# Designing a minibinder against a Pseudomonadota DNA-binding transcriptional regulator

Target, the regulator or possibly one domain of it: MRSVRDTTLLLYEAKNHAEIQNRVLDEVYSTHKCYELIQSEFESFKKLEARNKRQEKLLSKAKEAATEVSSDVEAAD

Starting binder: MREAREAIRILERLARRSRGEERRRLEEAVSLARALVEAAEDLPPRRRREAEEHIVYMARLYEDGLREEAEALHRLVERRVRRVLEEARR

Here is the predicted structure of the unmutated complex.
């Protein structure tokens, strides 16, 4: 496991180097926004998955209803 | 950067309530967040807001119990930051 302490020490050593600090913040923010986008995409996927499961339940209930109708017709005969 | 420092206090509080590996990972998140605050303090307001947004988001993930999500983002950020810093040493 890599040490976060080493990274924080390097970051402190760069304190007076604005170019390096700007590059660090570029990486932090671009990574952050990419992660936010991925999480947003994942949430959208979960909503689609839930919708599909609901549709499967509705189809199953419709299939059960159709089977019951068939049985009623057979019994009536 | 007031919101960032408040977020760090939240992370520190969560770390104190935690033990073992979870506590260690929270302490690592605190250490990186503090270093980012200091790096951004001397930069333009936009950079300070960007750093602050990230740190607040991290604290929110941990507070909401989204530990795996928070740890994943931390590792990704830490790795990319380390890469930049190691390249700059040359």

All structures and binding changes here are a computational model's predictions, not observations.

## Binder helix 2 and the following loop

The first mutant, R25I+L36Y, is predicted to bind far worse than the start. Binder R25 has no steady contact, while L36 rests against target L11 and V28. Tyrosine may be too bulky and polar there, but the model cannot place the mutant reliably, leaving either change suspect.

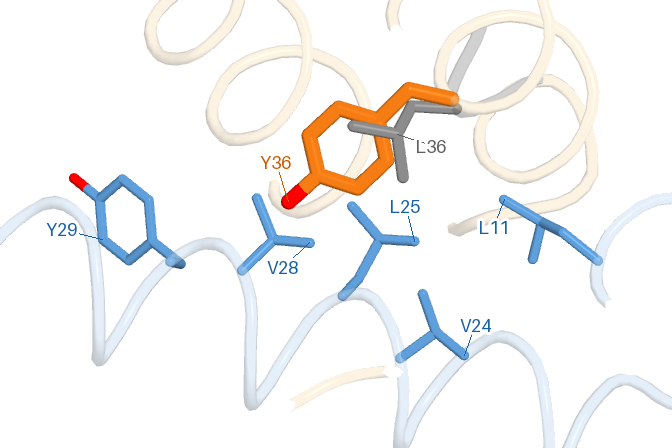
L36Y laid onto the earlier pose near target L11 and V28, with the old side chain gray, the new orange and target residues blue. Dashes in these pictures mark polar contacts in a single prediction; the discussion ignores those that don't recur across predictions.

A39I+E53F is expected to hurt binding. Binder A39 fits against target L11 and Q21, and E53 forms a hydrogen bond with target Y29 and a salt bridge with K33. Phenylalanine can make neither bond, and isoleucine needs more room than alanine. With no trustworthy pose, the cause stays open.

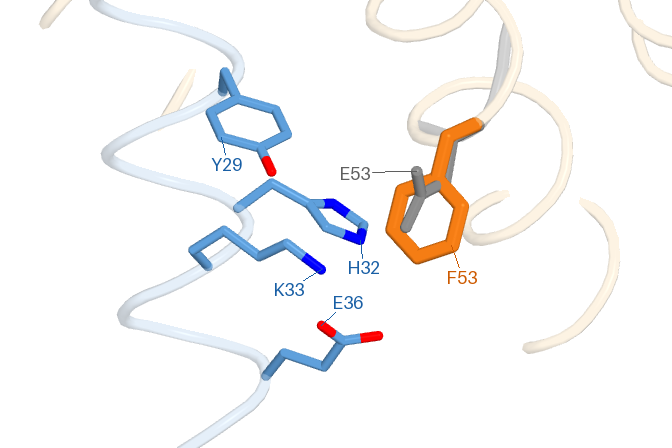
E53F near target Y29, H32, K33 and E36.

With A39L+L43Q, the modelled interaction gets weaker. Binder L39 trades target L11 for A14, K15, V24 and L25, keeping Q21. Binder Q43 leaves target A18 and hydrogen-bonds to N22. Touching more residues need not mean fitting better: the leucine may nudge the helices out of position.

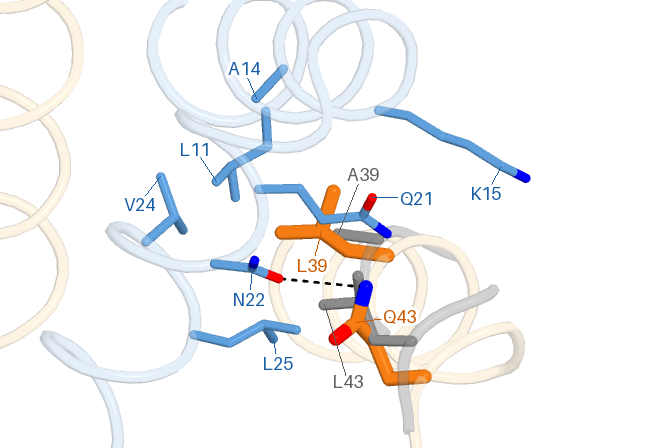
A39L+L43Q among target L11, A14, K15, Q21, N22, V24 and L25.

S31L+L43Q is predicted to boost binding and becomes the working design. Binder L31 only grazes target V4, R5 and T8. Binder Q43 keeps leucine's contacts with target Q21 and L25, adds N22 and hydrogen-bonds to the A18 backbone, so an amide seems suited to this partly polar patch. Since L43Q appears in the previous mutant too, the different outcomes point to A39L being costly, S31L being useful, or both.

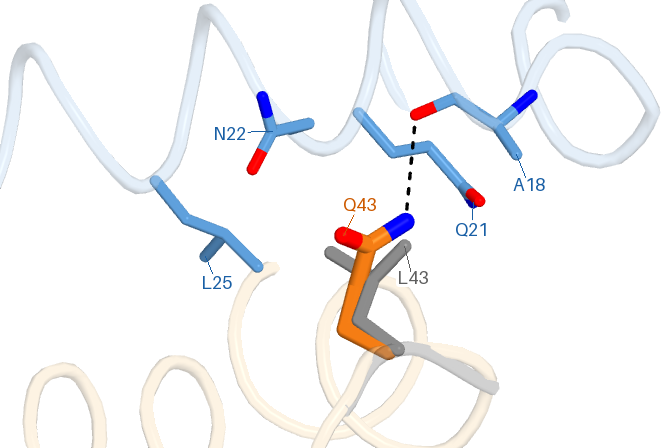
L43Q near target A18, Q21, N22 and L25, with the old binder laid onto the new pose.

## Binder helix 4 and its neighbours

L32I+R82Q is expected to hurt badly. Binder L32 only brushes target V4 and T8, and R82 lies against target T7. These modest contacts do not explain why the mutant has no dependable pose.

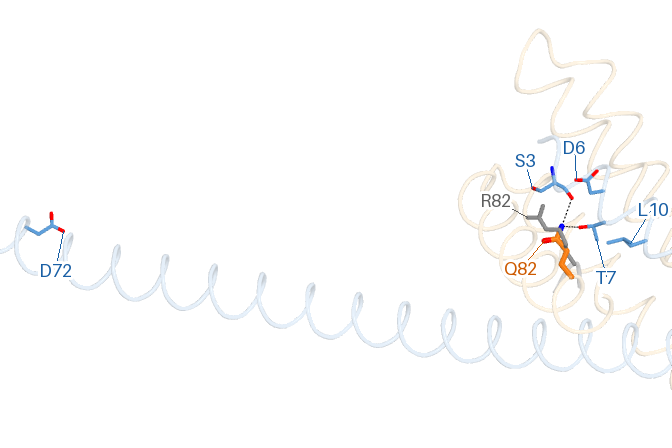
R82Q near target S3, D6, T7 and L10.

The modelled interaction also gets much weaker with L32F+Y57I, whose placement is uncertain. Isoleucine removes the ring that binder Y57 lays against target H32 and E36, while phenylalanine might crowd the space beside target V4 and T8. Either could be responsible.

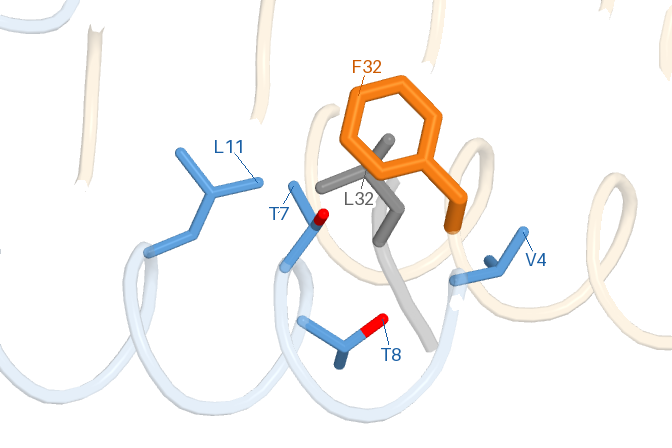
L32F near target V4, T7, T8 and L11.

E50Q+R89F is predicted to bind better and is carried forward. Binder Q50 sheds a charge but stays against target Y29. Where binder R89 reaches only target L10, F89 also covers E13, A14, H17 and I20. Burying this surface under a nonpolar ring is a plausible source of the gain, though neither change is tested alone.

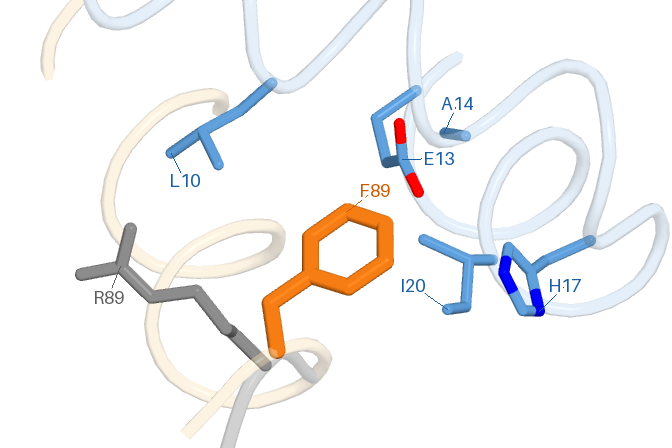
R89F beside target L10, E13, A14, H17 and I20.

E28K+V81E is predicted to diminish binding sharply, and no convincing pose emerges. Binder E28 touches target M1 and V4 and accepts a hydrogen bond from the M1 backbone, which lysine's side chain cannot do. Binder V81 sits against nonpolar target V24, where burying a glutamate would probably be costly.

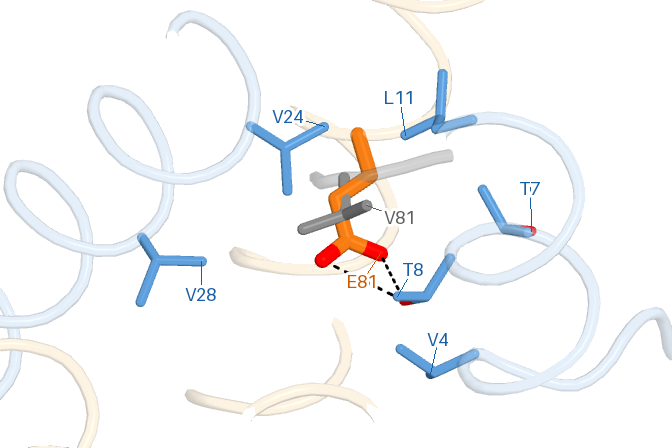
V81E among target V4, T7, T8, L11, V24 and V28.

For E53M+L85Y, the prediction is much weaker binding, again without a reliable placement. Methionine gives up binder E53's bonds to target Y29 and K33. Binder L85 nestles among target L10, L11 and V24, a hydrophobic cluster that may lack room for tyrosine or a partner for its hydroxyl.

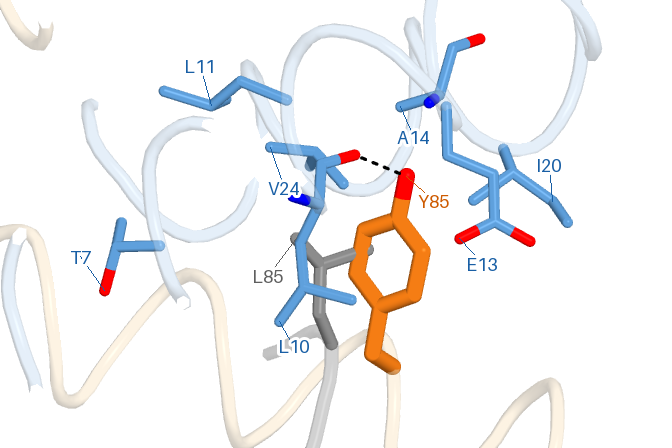
L85Y among target residues including L10, L11, I20 and V24.

## The two ends of the interface

H54S+E69L is expected to hurt. Binder S54 keeps histidine's hydrogen bond to target H32 but no longer reaches V28. Binder L69 leans on target Y35 and Q39, while that position's backbone hydrogen bond to Y35 disappears, as does the bond from binder E53 to target Y29. The shorter serine may leave a gap.

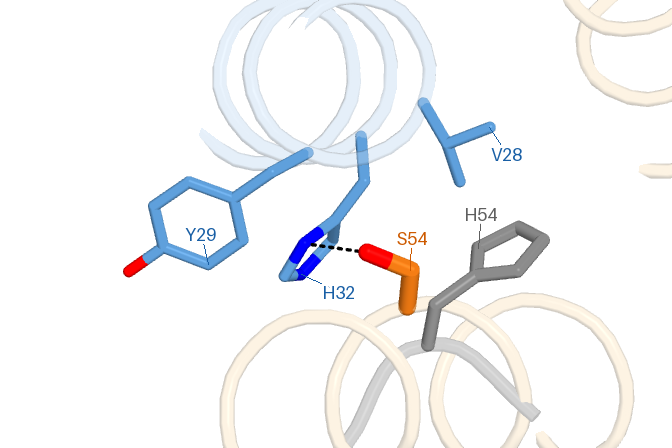
H54S near target V28, Y29 and H32.

E69Y+E87Q is predicted to bind worse. Binder Y69 retains the backbone hydrogen bond to target Y35 without adding contacts, and Q87, like the glutamate, hardly meets target R23. Removing two negative charges could matter, but the local contacts offer no clear explanation.

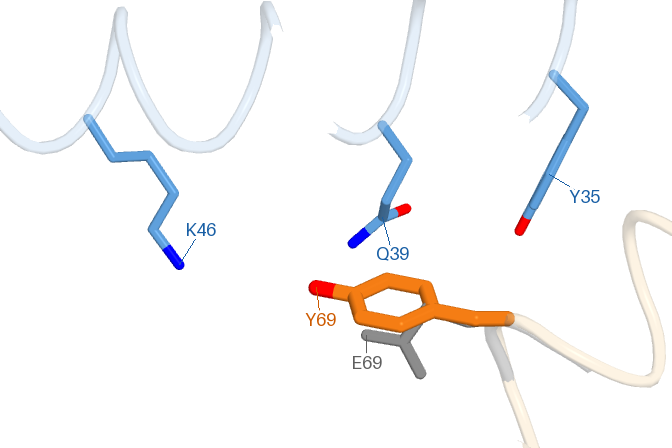
E69Y near target Y35, Q39 and K46.

The modelled interaction weakens with E28V+A88F. Binder V28 still touches target V4 but loses M1 and its hydrogen bond. Binder F88 adds target H17 to alanine's contact with I20. That extra surface apparently cannot offset the losses, which include hydrogen bonds from binder Q43 and R47 to target Q21 and N22.

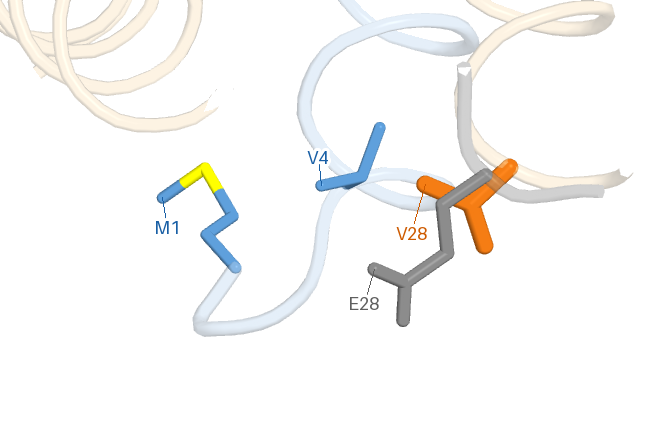
E28V beside target M1 and V4.

L31S+H54S is predicted to diminish binding greatly. Binder S31 loses leucine's light touches on target M1, V4, R5 and T8, and S54 again falls short of target V28. The drop exceeds that of H54S+E69L, hinting that L31 matters more than its contacts suggest, perhaps because leucine favors a helix more than serine does.

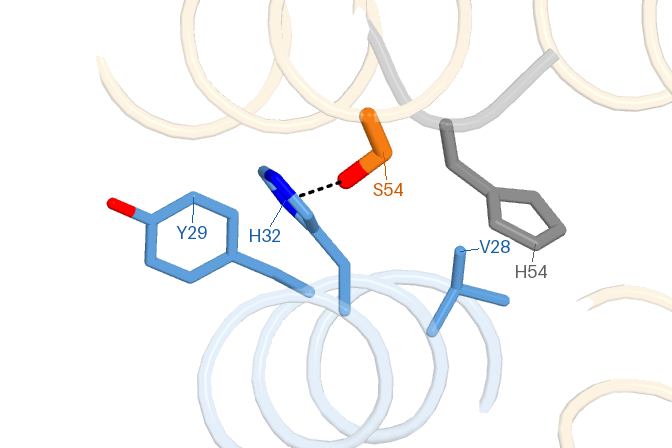
H54S with target V28, Y29 and H32.

## The binder loop and the surrounding helices

R47S+E53N leaves predicted binding about the same, and the working design stays. Binder S47 keeps the hydrogen bond to target N22 and the contact with L25, but loses the salt bridge to D26. Binder N53 makes no lasting contact. Both salt bridges thus look dispensable, perhaps because water competes for them, although renewed contacts from binder Q43 may compensate. Lost E53 bonds alone are therefore unlikely to explain the E53F and E53M mutants.

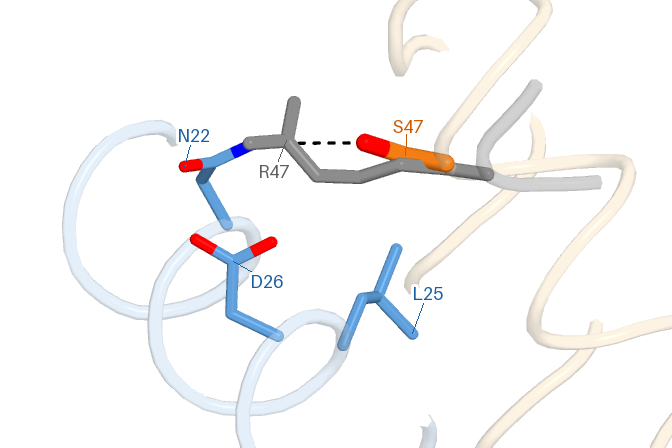
R47S near target N22, L25 and D26.

E71R+E78V is expected to help, and both changes join the working design. Binder position 71 has no steady target contact before or after. Binder V78 stays against target V4 but gives up glutamate's hydrogen bonds to S3 and T7. Valine may suit that nonpolar neighbour better, or the more positive binder may be drawn to the target's acidic residues; the contacts cannot decide.

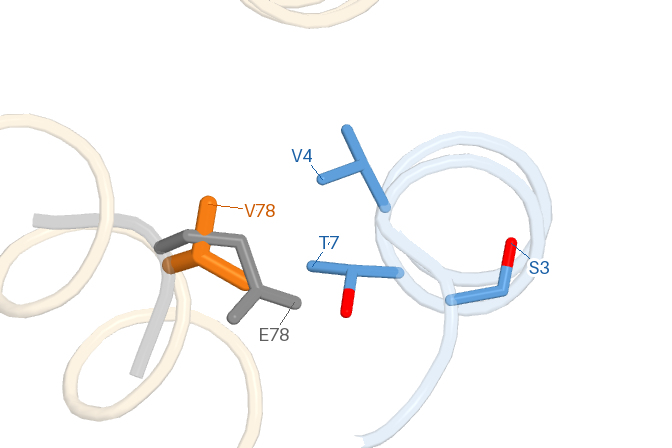
E78V near target S3, V4 and T7.

With R34Y+Q43T, the binder is predicted to bind worse. Binder position 34 only skims target Y12 either way. Binder T43 loses the hydrogen bond to the target A18 backbone and the contact with Q21, and scarcely reaches N22 and L25. Threonine is polar too, but probably too short.

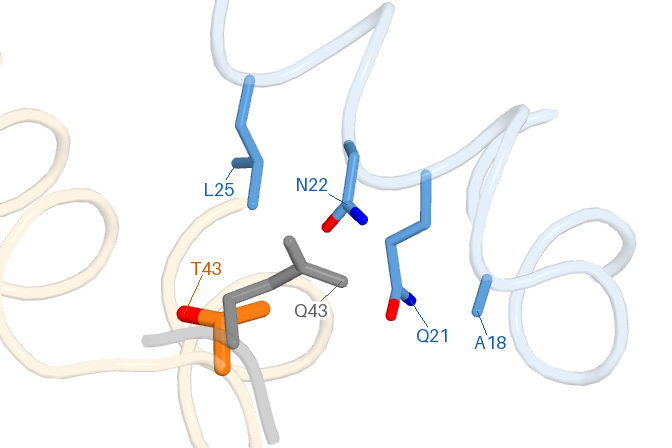
Q43T near target A18, Q21, N22 and L25.

L32A+L73D is expected to hurt severely, leaving the pose unresolved. Aspartate puts a charge where binder L73 meets the ring of target Y35, and alanine removes L32's slight contact with target V4 and T8. Smaller, larger and branched replacements for L32 all accompany large predicted losses, so it may support the binder's own fold, though each comes with a second change.

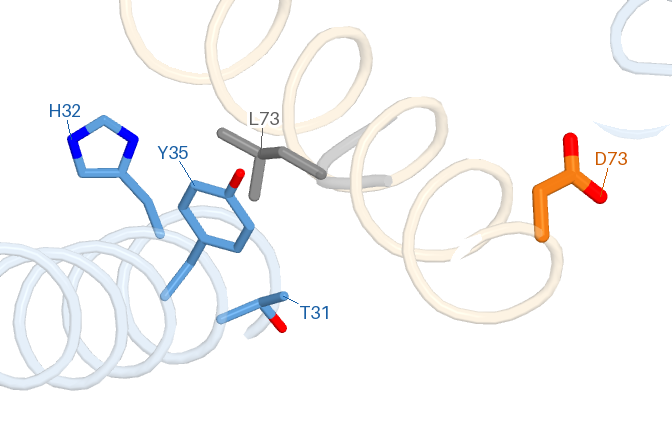
L73D laid onto the earlier pose near target T31, H32 and Y35.

## The whole interface

The best design carries S31L+L43Q+E50Q+E71R+E78V+R89F. It is predicted to bind far better than the start, with a confidently modelled interface.

Final binder: MREAREAIRILERLARRSRGEERRRLEEAVLLARALVEAAEDQPPRRRRQAEEHIVYMARLYEDGLREEARALHRLVVRRVRRVLEEAFR

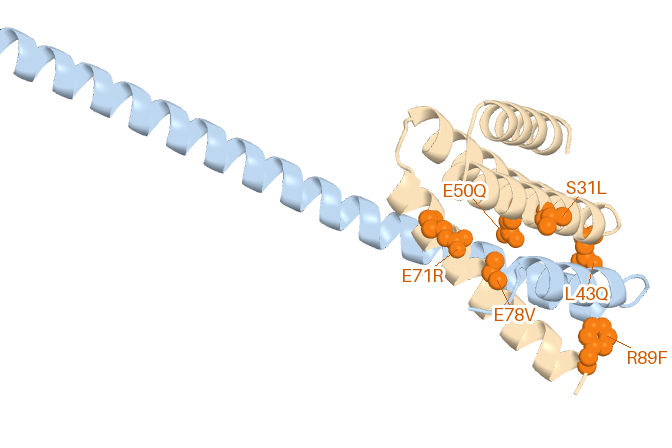
The final complex, with the target pale blue, the binder pale orange and side chains that differ from the start as orange spheres.

The predictions favor a closely fitted nonpolar core, with binder L36, V77, V81 and L85 covering target L10, L11, V24 and V28, and a small alanine at binder position 39. At one end, they favor an aromatic residue at binder 89 over target L10, A14 and I20, and a long polar side chain at binder 43 that reaches the target A18 backbone. At the other, binder H54, Y57 and L73 supply rings and nonpolar surface against target H32 and Y35. Near target V4, the favored binder has E28, L31, L32 and V78.

Because changes come in pairs, these preferences are inferences. The predictions argue against charges at binder 73 or 81, extra bulk at 36, 39 or 85, shorter side chains at 31, 43 or 54, and replacing L32. The salt bridges to target D26 and K33 appear to matter less than a close fit.